The target was a DUF5655 domain-containing protein from Spirochaetia.

Target sequence: MDIQTFFASFPESYKIYLVVNEVIDALGPSVVQITTSQIRYTASHHFAYLWIPGRYQKGRVAPLVLSIPLPYVDATVEWKEVVEVSPKVFMHHKELWTSSDLDHRLVHILRSSYAQ

Starting nanobody, numbered sequentially along the chain: QVQLQESGGGLVQPGGSLRLSCAASGFTSNIYAMGWFRQAPGKEREFVAASNTGEDYINYADSVKGRFTISTDNAKNTVYLQMNSLNSGDTAVYYCAAIQLTRRGGRIRLSKFYWGQGTQVTVSS

The predicted pose of the binder on its target:
């Protein structure tokens, strides 16, 4: 699946994606894998995921979610949800309603995950 | 019902100090972490400092490192922020935050983030 197909019905999600993707690209080299459910970024490990809540939920939901696995629970960002998906792997979900939700603190966490 | 009550805000001159307090009540289980965020006029809310209840995870924003100290009193479910060497860039409404984790089968299945009402800190000559 390509990026155009992934965002075809979700133009507002695509606008935010462009900003997120530019920030992730600036972290350094990574491999991008796209499925029907998510975009996955991989370097030394899978360090970031993007997905569209509106594909699965009705009503007013965020256009995009950024999910970041960390070996600890972060308390510096207001996460929508943190879930322990396996031992010592905590998936942190952040709703992105606009590109400005990708602030300096969230970029710092992305960089931390990238460097794991 | 969950409540976070901030106190200790006020007017202070540059180079001065303030100590903020936040008492948490109404939590049905232990709080994982408490912290402070701030919002200046016309800016987005930003992280300042956080500590878990064991104080073995403490984090500061770069802009406050070395000047601010977070501490906790777990018996009172209270977090403190000692703010030293204040400057005009520290002027903001300061919000207390608390993070509660729900476990199922020994794993974290959900987190919940709670906010206080805010206390104003103003640094001016």
């Amino acid at each position: 699946m390509d990026i155009q197909t992934f965002f075809a019905s979700f133009p507002e999600s695509y606008k935010i994606y462009l900003v997120v993707n530019e920030v992730i690209d600036a972290l350094g080299p990574s491999v991008v894998q796209i499925t029907t459910s998510q975009i996955r970024y991989t370097a030394s490990h899978h360090f970031a995921y993007l997905w569209i809540p509106g594909r699965y939920q009705k009503g007013r939901v965020a256009p995009l979610v950024l999910s970041i696995p960390l070996p600890y629970v972060d308390a510096t960002v207001e996460w929508k949800e943190v879930v322990e998906v396996s031992p010592k792997v905590f998936m942190h979900h952040k709703e992105l309603w606009t590109s400005s939700d990708l602030d300096h603190r969230l970029v710092h966490i992305l960089r931390s995950s990238y460097a794991q | 019902q969950v409540q976070l009550q901030e106190s200790g805000g006020g007017l202070v001159q540059p180079g001065g100090s303030l100590r903020l307090s936040c008492a948490a009540s109404g939590f049905t289980s232990n709080i994982y972490a408490m912290g402070w965020f701030r919002q200046a006029p016309g800016k987005e809310r930003e992280f300042v400092a956080a500590s878990n209840t064991g104080e073995d995870y403490i984090n500061y924003a770069d802009s406050v490192k070395g000047r601010f100290t977070i501490s906790t009193d777990n018996a009172k479910n209270t977090v403190y922020l000692q703010m030293n060497s204040l400057n005009s860039g520290d002027t903001a409404v300061y919000y207390c935050a608390a993070i509660q984790l729900t476990r199922r089968g020994g794993r974290i299945r959900l987190s919940k983030f709670y906010w206080g009402q805010g206390t104003q800190v103003t640094v001016s000559s």

Nothing was measured in a lab: every structure and effect described here was computed.

In round 1, the predicted effect of I108->L/F113->K was much weaker binding. Both positions lay in the binder's CDR3. L108 kept a backbone hydrogen bond to target E84 but lost isoleucine's packing on target F90, while K113 only grazed target E78, where phenylalanine had rested. The binder shifted, and the starting design remained the baseline.

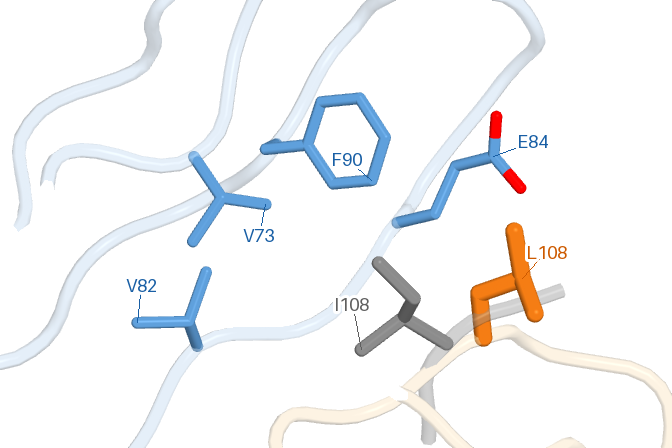
I108->L near target E84 and F90, with the old side chain gray, the new one orange and target residues blue. Throughout, dashed lines are the polar contacts of just the one model drawn; the discussion ignores those that don't recur across predictions.

Honestly, round 2's I99->Q/F113->W looked like a large step backward in predicted binding. I99, also in CDR3, had packed on target A75, a small nonpolar contact that glutamine may have suited poorly. The variant could not be placed reliably, so the cause stayed uncertain.

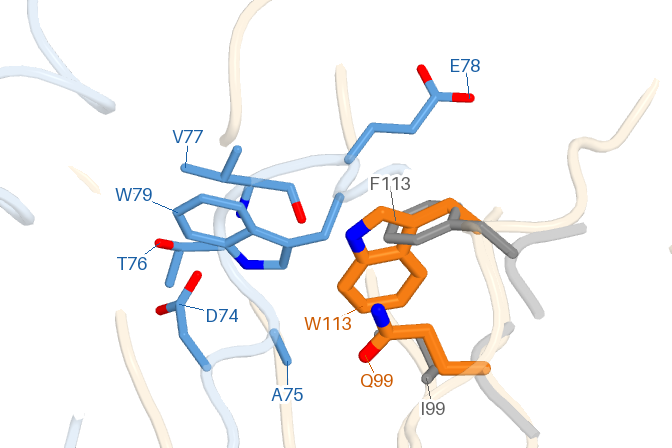
I99->Q/F113->W overlaid on the earlier pose, near target A75 and E78.

Round 3 examined R107->Y/I108->R, and predicted binding was essentially unaffected. Position 107 moved from target E84, S86 and P87 to V83 and V85, while R108 formed a salt bridge with E84. The binder's S111 lost its hold on target V82 as the pose shifted, so gains and losses may have cancelled. The baseline stood.

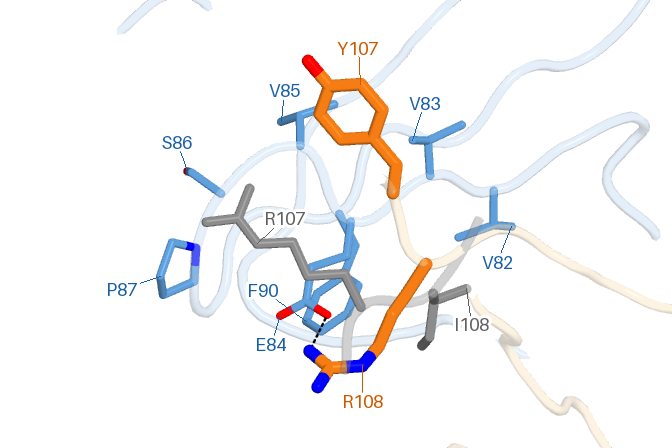
R107->Y/I108->R beside target V83 through P87.

Seemingly, round 4's R107->H/F113->I had far lower predicted affinity than the baseline. Shorter side chains replaced those that had reached target E84, S86, P87 and E78, but no dependable pose emerged to show which change mattered.

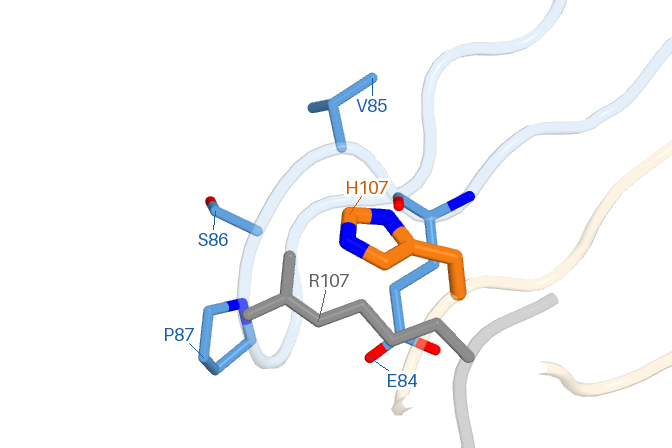
R107->H overlaid on the earlier pose, beside target E84 through P87.

Versus the baseline, round 5's I99->D/R109->S was predicted to bind far worse, again with an uncertain pose. R109 had only brushed target E81 through E84. Putting a charge where I99 had met the methyl group of target A75 was plausibly costly, as was removing a positive charge near acidic residues.

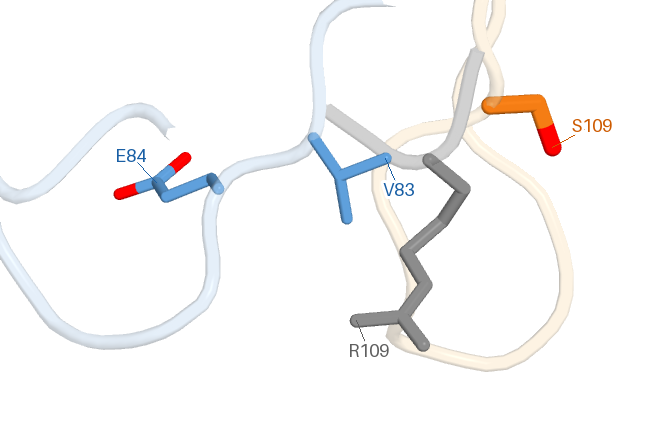
R109->S overlaid on the earlier pose, near target V83 and E84.

In round 6, Y32->K/F113->K favorably shifted predicted binding and became the baseline. K32, in CDR1, packed on target V73 as tyrosine had, and K113 turned plain packing on target E78 into a salt bridge. The pose moved, bringing binder A33 and I99 onto V73 and Y57 onto target P71, while I108 lost its hydrogen bonds to target E84. F113->K had formed no such bridge in round 1, so its value apparently depended on context.

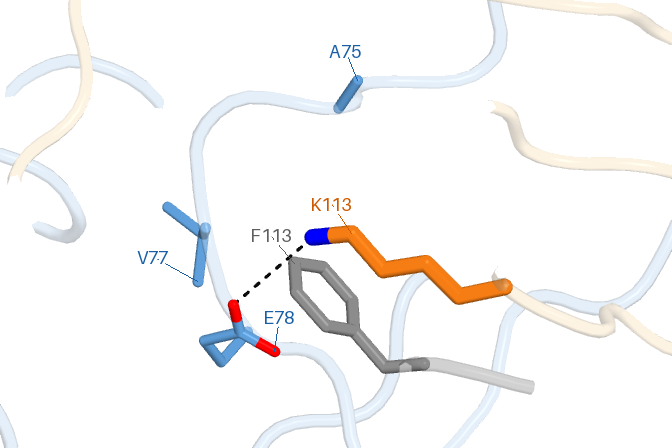
F113->K beside target A75, V77 and E78.

The computed effect of Y57->L/S111->A in round 7 was neither stronger nor weaker binding, and the variant was not kept. L57, in CDR2, held target Y72 but released P71. A111 lost serine's side-chain hydrogen bond to target V82, yet kept the backbone one and added packing on V73. The hydroxyl therefore seemed dispensable.

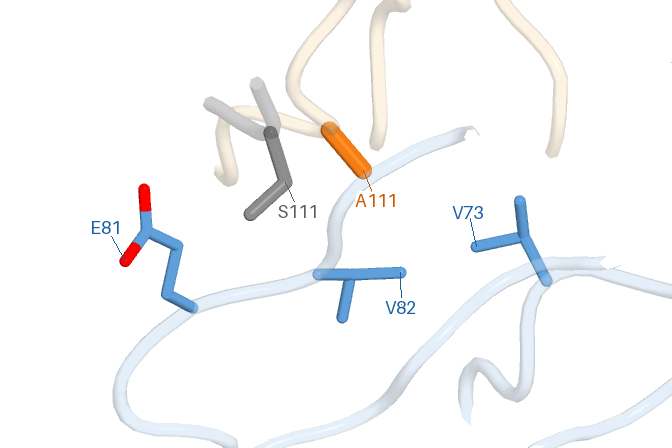
S111->A near target V73, E81 and V82.

Round 8's Y57->H/I99->V looked like a step backward in predicted binding. V99 covered target V73 and A75 just as isoleucine had, whereas H57 touched Y72 but not P71. Leucine had lost P71 too without an overall penalty, so the contacts did not fully explain the drop.

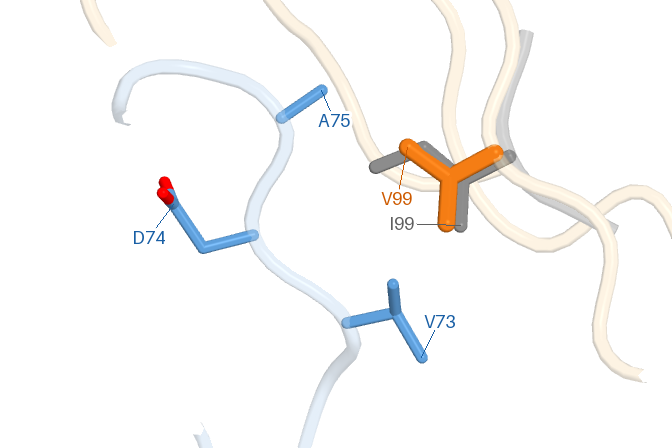
I99->V beside target V73, D74 and A75.

Round 9 examined L101->S/S111->K, which greatly diminished predicted binding and left no trustworthy pose. L101, in CDR3, had packed on target V73 and F90, a hydrophobic pair that serine could hardly cover. Lysine may also have been too long for the place S111 occupied against target V82.

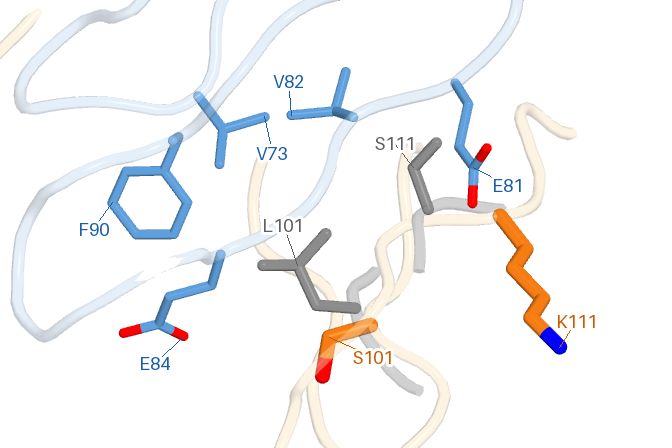
L101->S/S111->K near target V73, V82 and F90.

In round 10, the predicted affinity of M34->Y/N52->D was higher than the baseline's, and both replacements were carried forward. Y34, in CDR1, only skimmed target A75, where methionine had made no lasting contact. D52, in CDR2, touched target Y72 less than asparagine had. These contacts did not account for the gain.

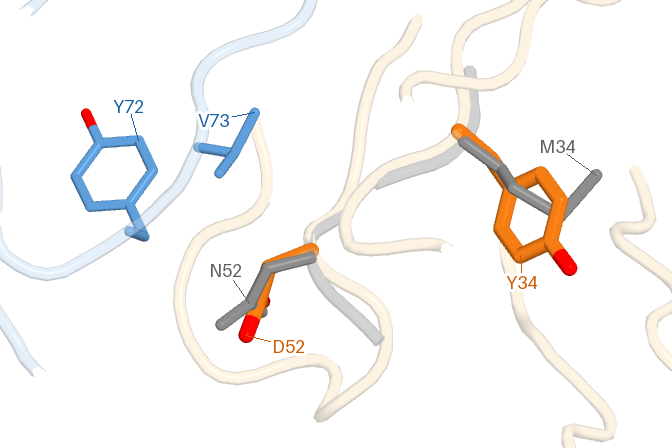
M34->Y/N52->D with target Y72 and V73.

Against this baseline, round 11's N30->S/K113->D was expected to bind far worse. Position 30 made no steady target contact with either side chain. Aspartate at 113 abolished the salt bridge to target E78 and would be repelled by that acid, making it the likelier cause. Binder R109 also lost its grip on target E84.

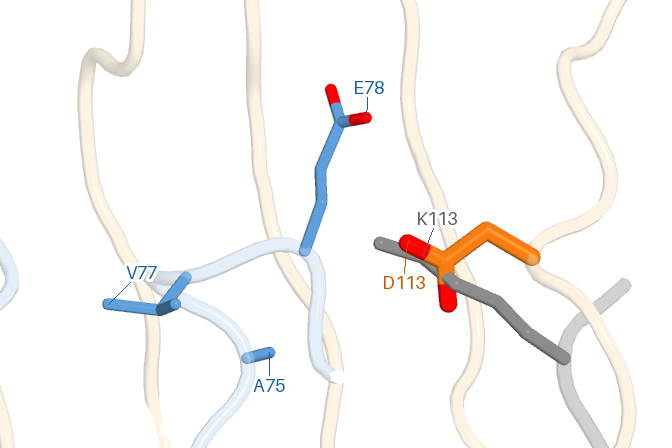
K113->D near target A75, V77 and E78.

In round 12, N59->D/L101->D shifted predicted binding sharply for the worse. In CDR2, D59 exchanged packing on target T76 for a salt bridge with R105. D101, however, gave up target V73 and F90 and sat near the negative charge of E84, and the pose moved. Lost hydrophobic packing and repulsion probably outweighed the new bridge.

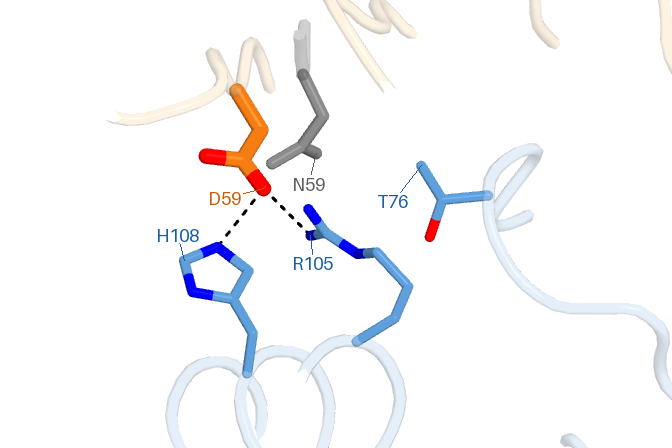
N59->D near target T76, R105 and H108.

The expected effect of round 13's N59->E/R109->T was little change in binding, so the baseline stayed. E59 packed on target T76 and H108. T109 lost arginine's salt bridge with target E84 but preserved the packing and backbone hydrogen bond, suggesting that this bridge was expendable. The apparent tolerance of an acid at 59 also cast more suspicion on L101->D in round 12.

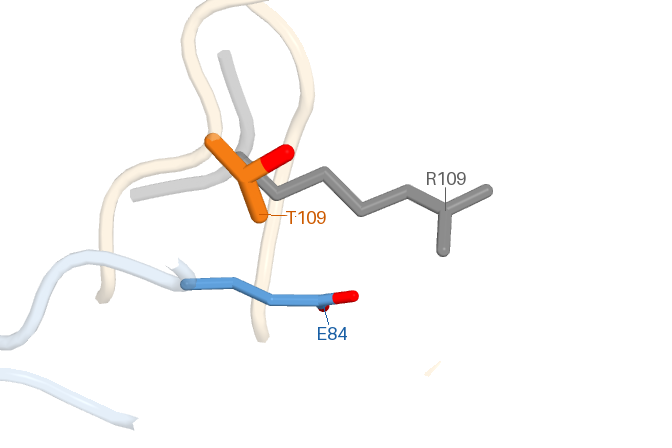
R109->T beside target E84.

Round 14's A33->G/Y34->R looked like a major setback for predicted binding. Without alanine's methyl group, position 33 scarcely reached target V73, and binder L101 slipped off V73 as well. R34, like tyrosine, only brushed target A75. Thinner coverage of V73 was a plausible cause, although arginine's share could not be separated.

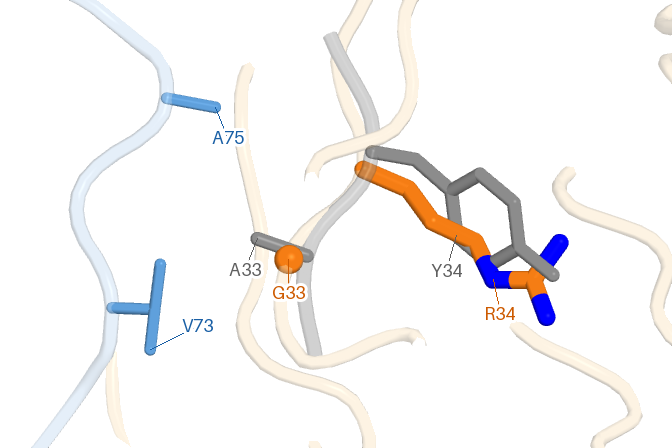
A33->G/Y34->R near target V73 and A75.

Round 15 examined A33->F/L110->Y, and predicted binding fell steeply. A33 had rested on target V73, and L110, in CDR3, on target E81 and V83. Either aromatic ring might have crowded its site, but the pose was too uncertain to tell.

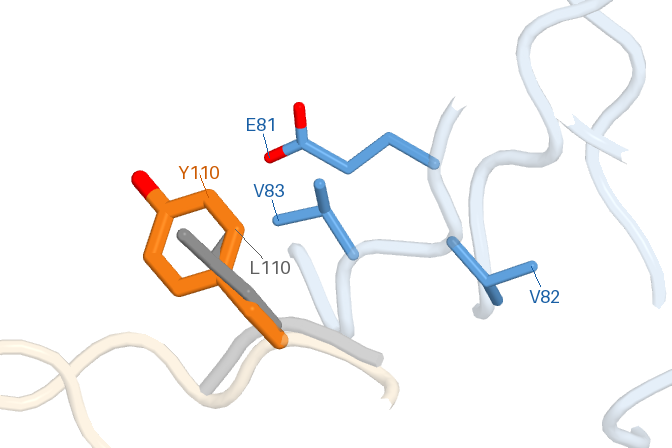
L110->Y beside target E81, V82 and V83.

Round 16's I99->V/I108->L had higher predicted affinity and became the baseline. V99 retained target V73 and A75. Where I108 had merely grazed target V83, L108 packed on E84 and took over the backbone hydrogen bond from binder R109. R107 and R109 settled on V83, and L110 gained a backbone hydrogen bond to target E81. CDR3 seemed to have found a better alignment along the target strand. Both replacements had appeared in losing pairs, in rounds 1 and 8, a reminder that partners and background mattered.

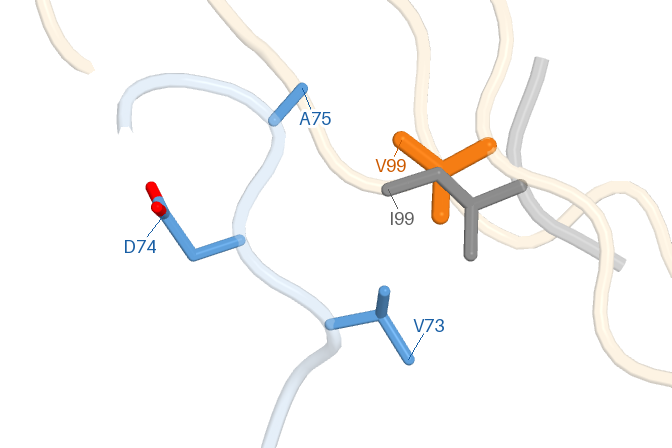
I99->V next to target V73, D74 and A75.

Versus that baseline, round 17's Y34->L/Y57->W was predicted to bind worse. L34 lost tyrosine's faint touch on target A75, and W57 kept target Y72 but not P71. Binder N59 also lost a hydrogen bond to target H108, and K113 its packing on E78. Several small losses may have added up.

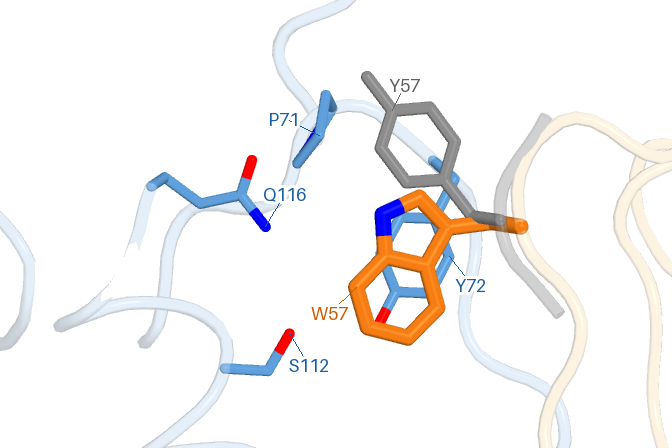
Y57->W with target P71, Y72, S112 and Q116.

In round 18, G35->D/L108->F moved predicted binding strongly in the unfavorable direction. D35, in CDR1, pressed a charged group onto target A75, and binder V99 lost its contact there. F108 turned toward target V83 and V85, handing the E84 backbone bond back to binder R109. The strand alignment of round 16 appeared to have been undone.

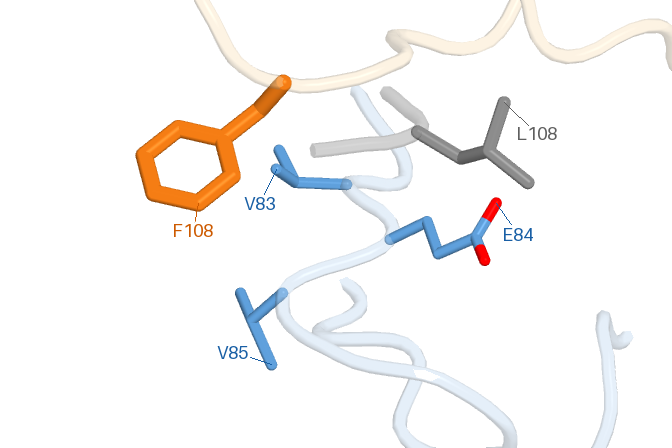
L108->F near target V83, E84 and V85, with the old binder overlaid on the new pose.

The best design overall came from round 16 and carried Y32->K/M34->Y/N52->D/I99->V/I108->L/F113->K. It was predicted to bind far better than the starting nanobody, with a confidently modelled interface.

Its sequence was: QVQLQESGGGLVQPGGSLRLSCAASGFTSNIKAYGWFRQAPGKEREFVAASDTGEDYINYADSVKGRFTISTDNAKNTVYLQMNSLNSGDTAVYYCAAVQLTRRGGRLRLSKKYWGQGTQVTVSS

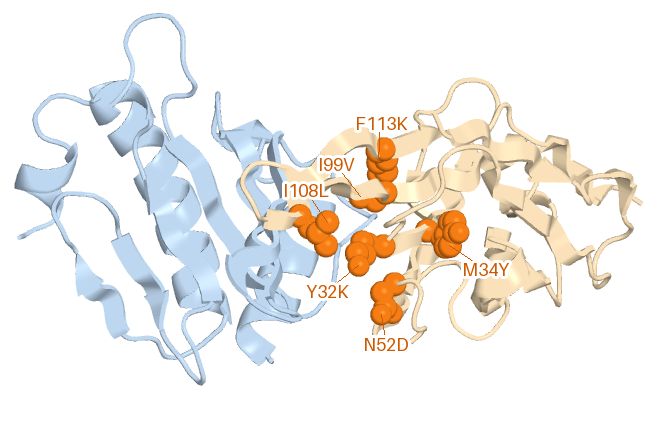
The final complex, with the target pale blue, the binder pale orange and side chains that differ from the start as orange spheres.

The predictions favored compact nonpolar cover for target V73, A75 and F90, supplied by binder A33, V99 and L101, with K32 also resting on V73. They favored CDR3 lying along the target strand from E81 to E84, with L108 and L110 making backbone hydrogen bonds and R107 and R109 packing on V83. Positive side chains suited the target's acids, K113 pairing with E78 and R104 with E81, although extra salt bridges alone did not ensure a gain. Around this core, binder Y57 was the only side chain tried at its position that spanned target P71 and Y72, N59 hydrogen-bonded to target H108, and framework F37 and F47 covered target T76.

The predictions disfavored variants with acids at binder positions 35, 99, 101 or 113, polar side chains at 99 or 101, glycine or phenylalanine at 33, and bulky rings at 108 or 110. Every replacement was tried as part of a pair, so these preferences for individual positions remained inferences.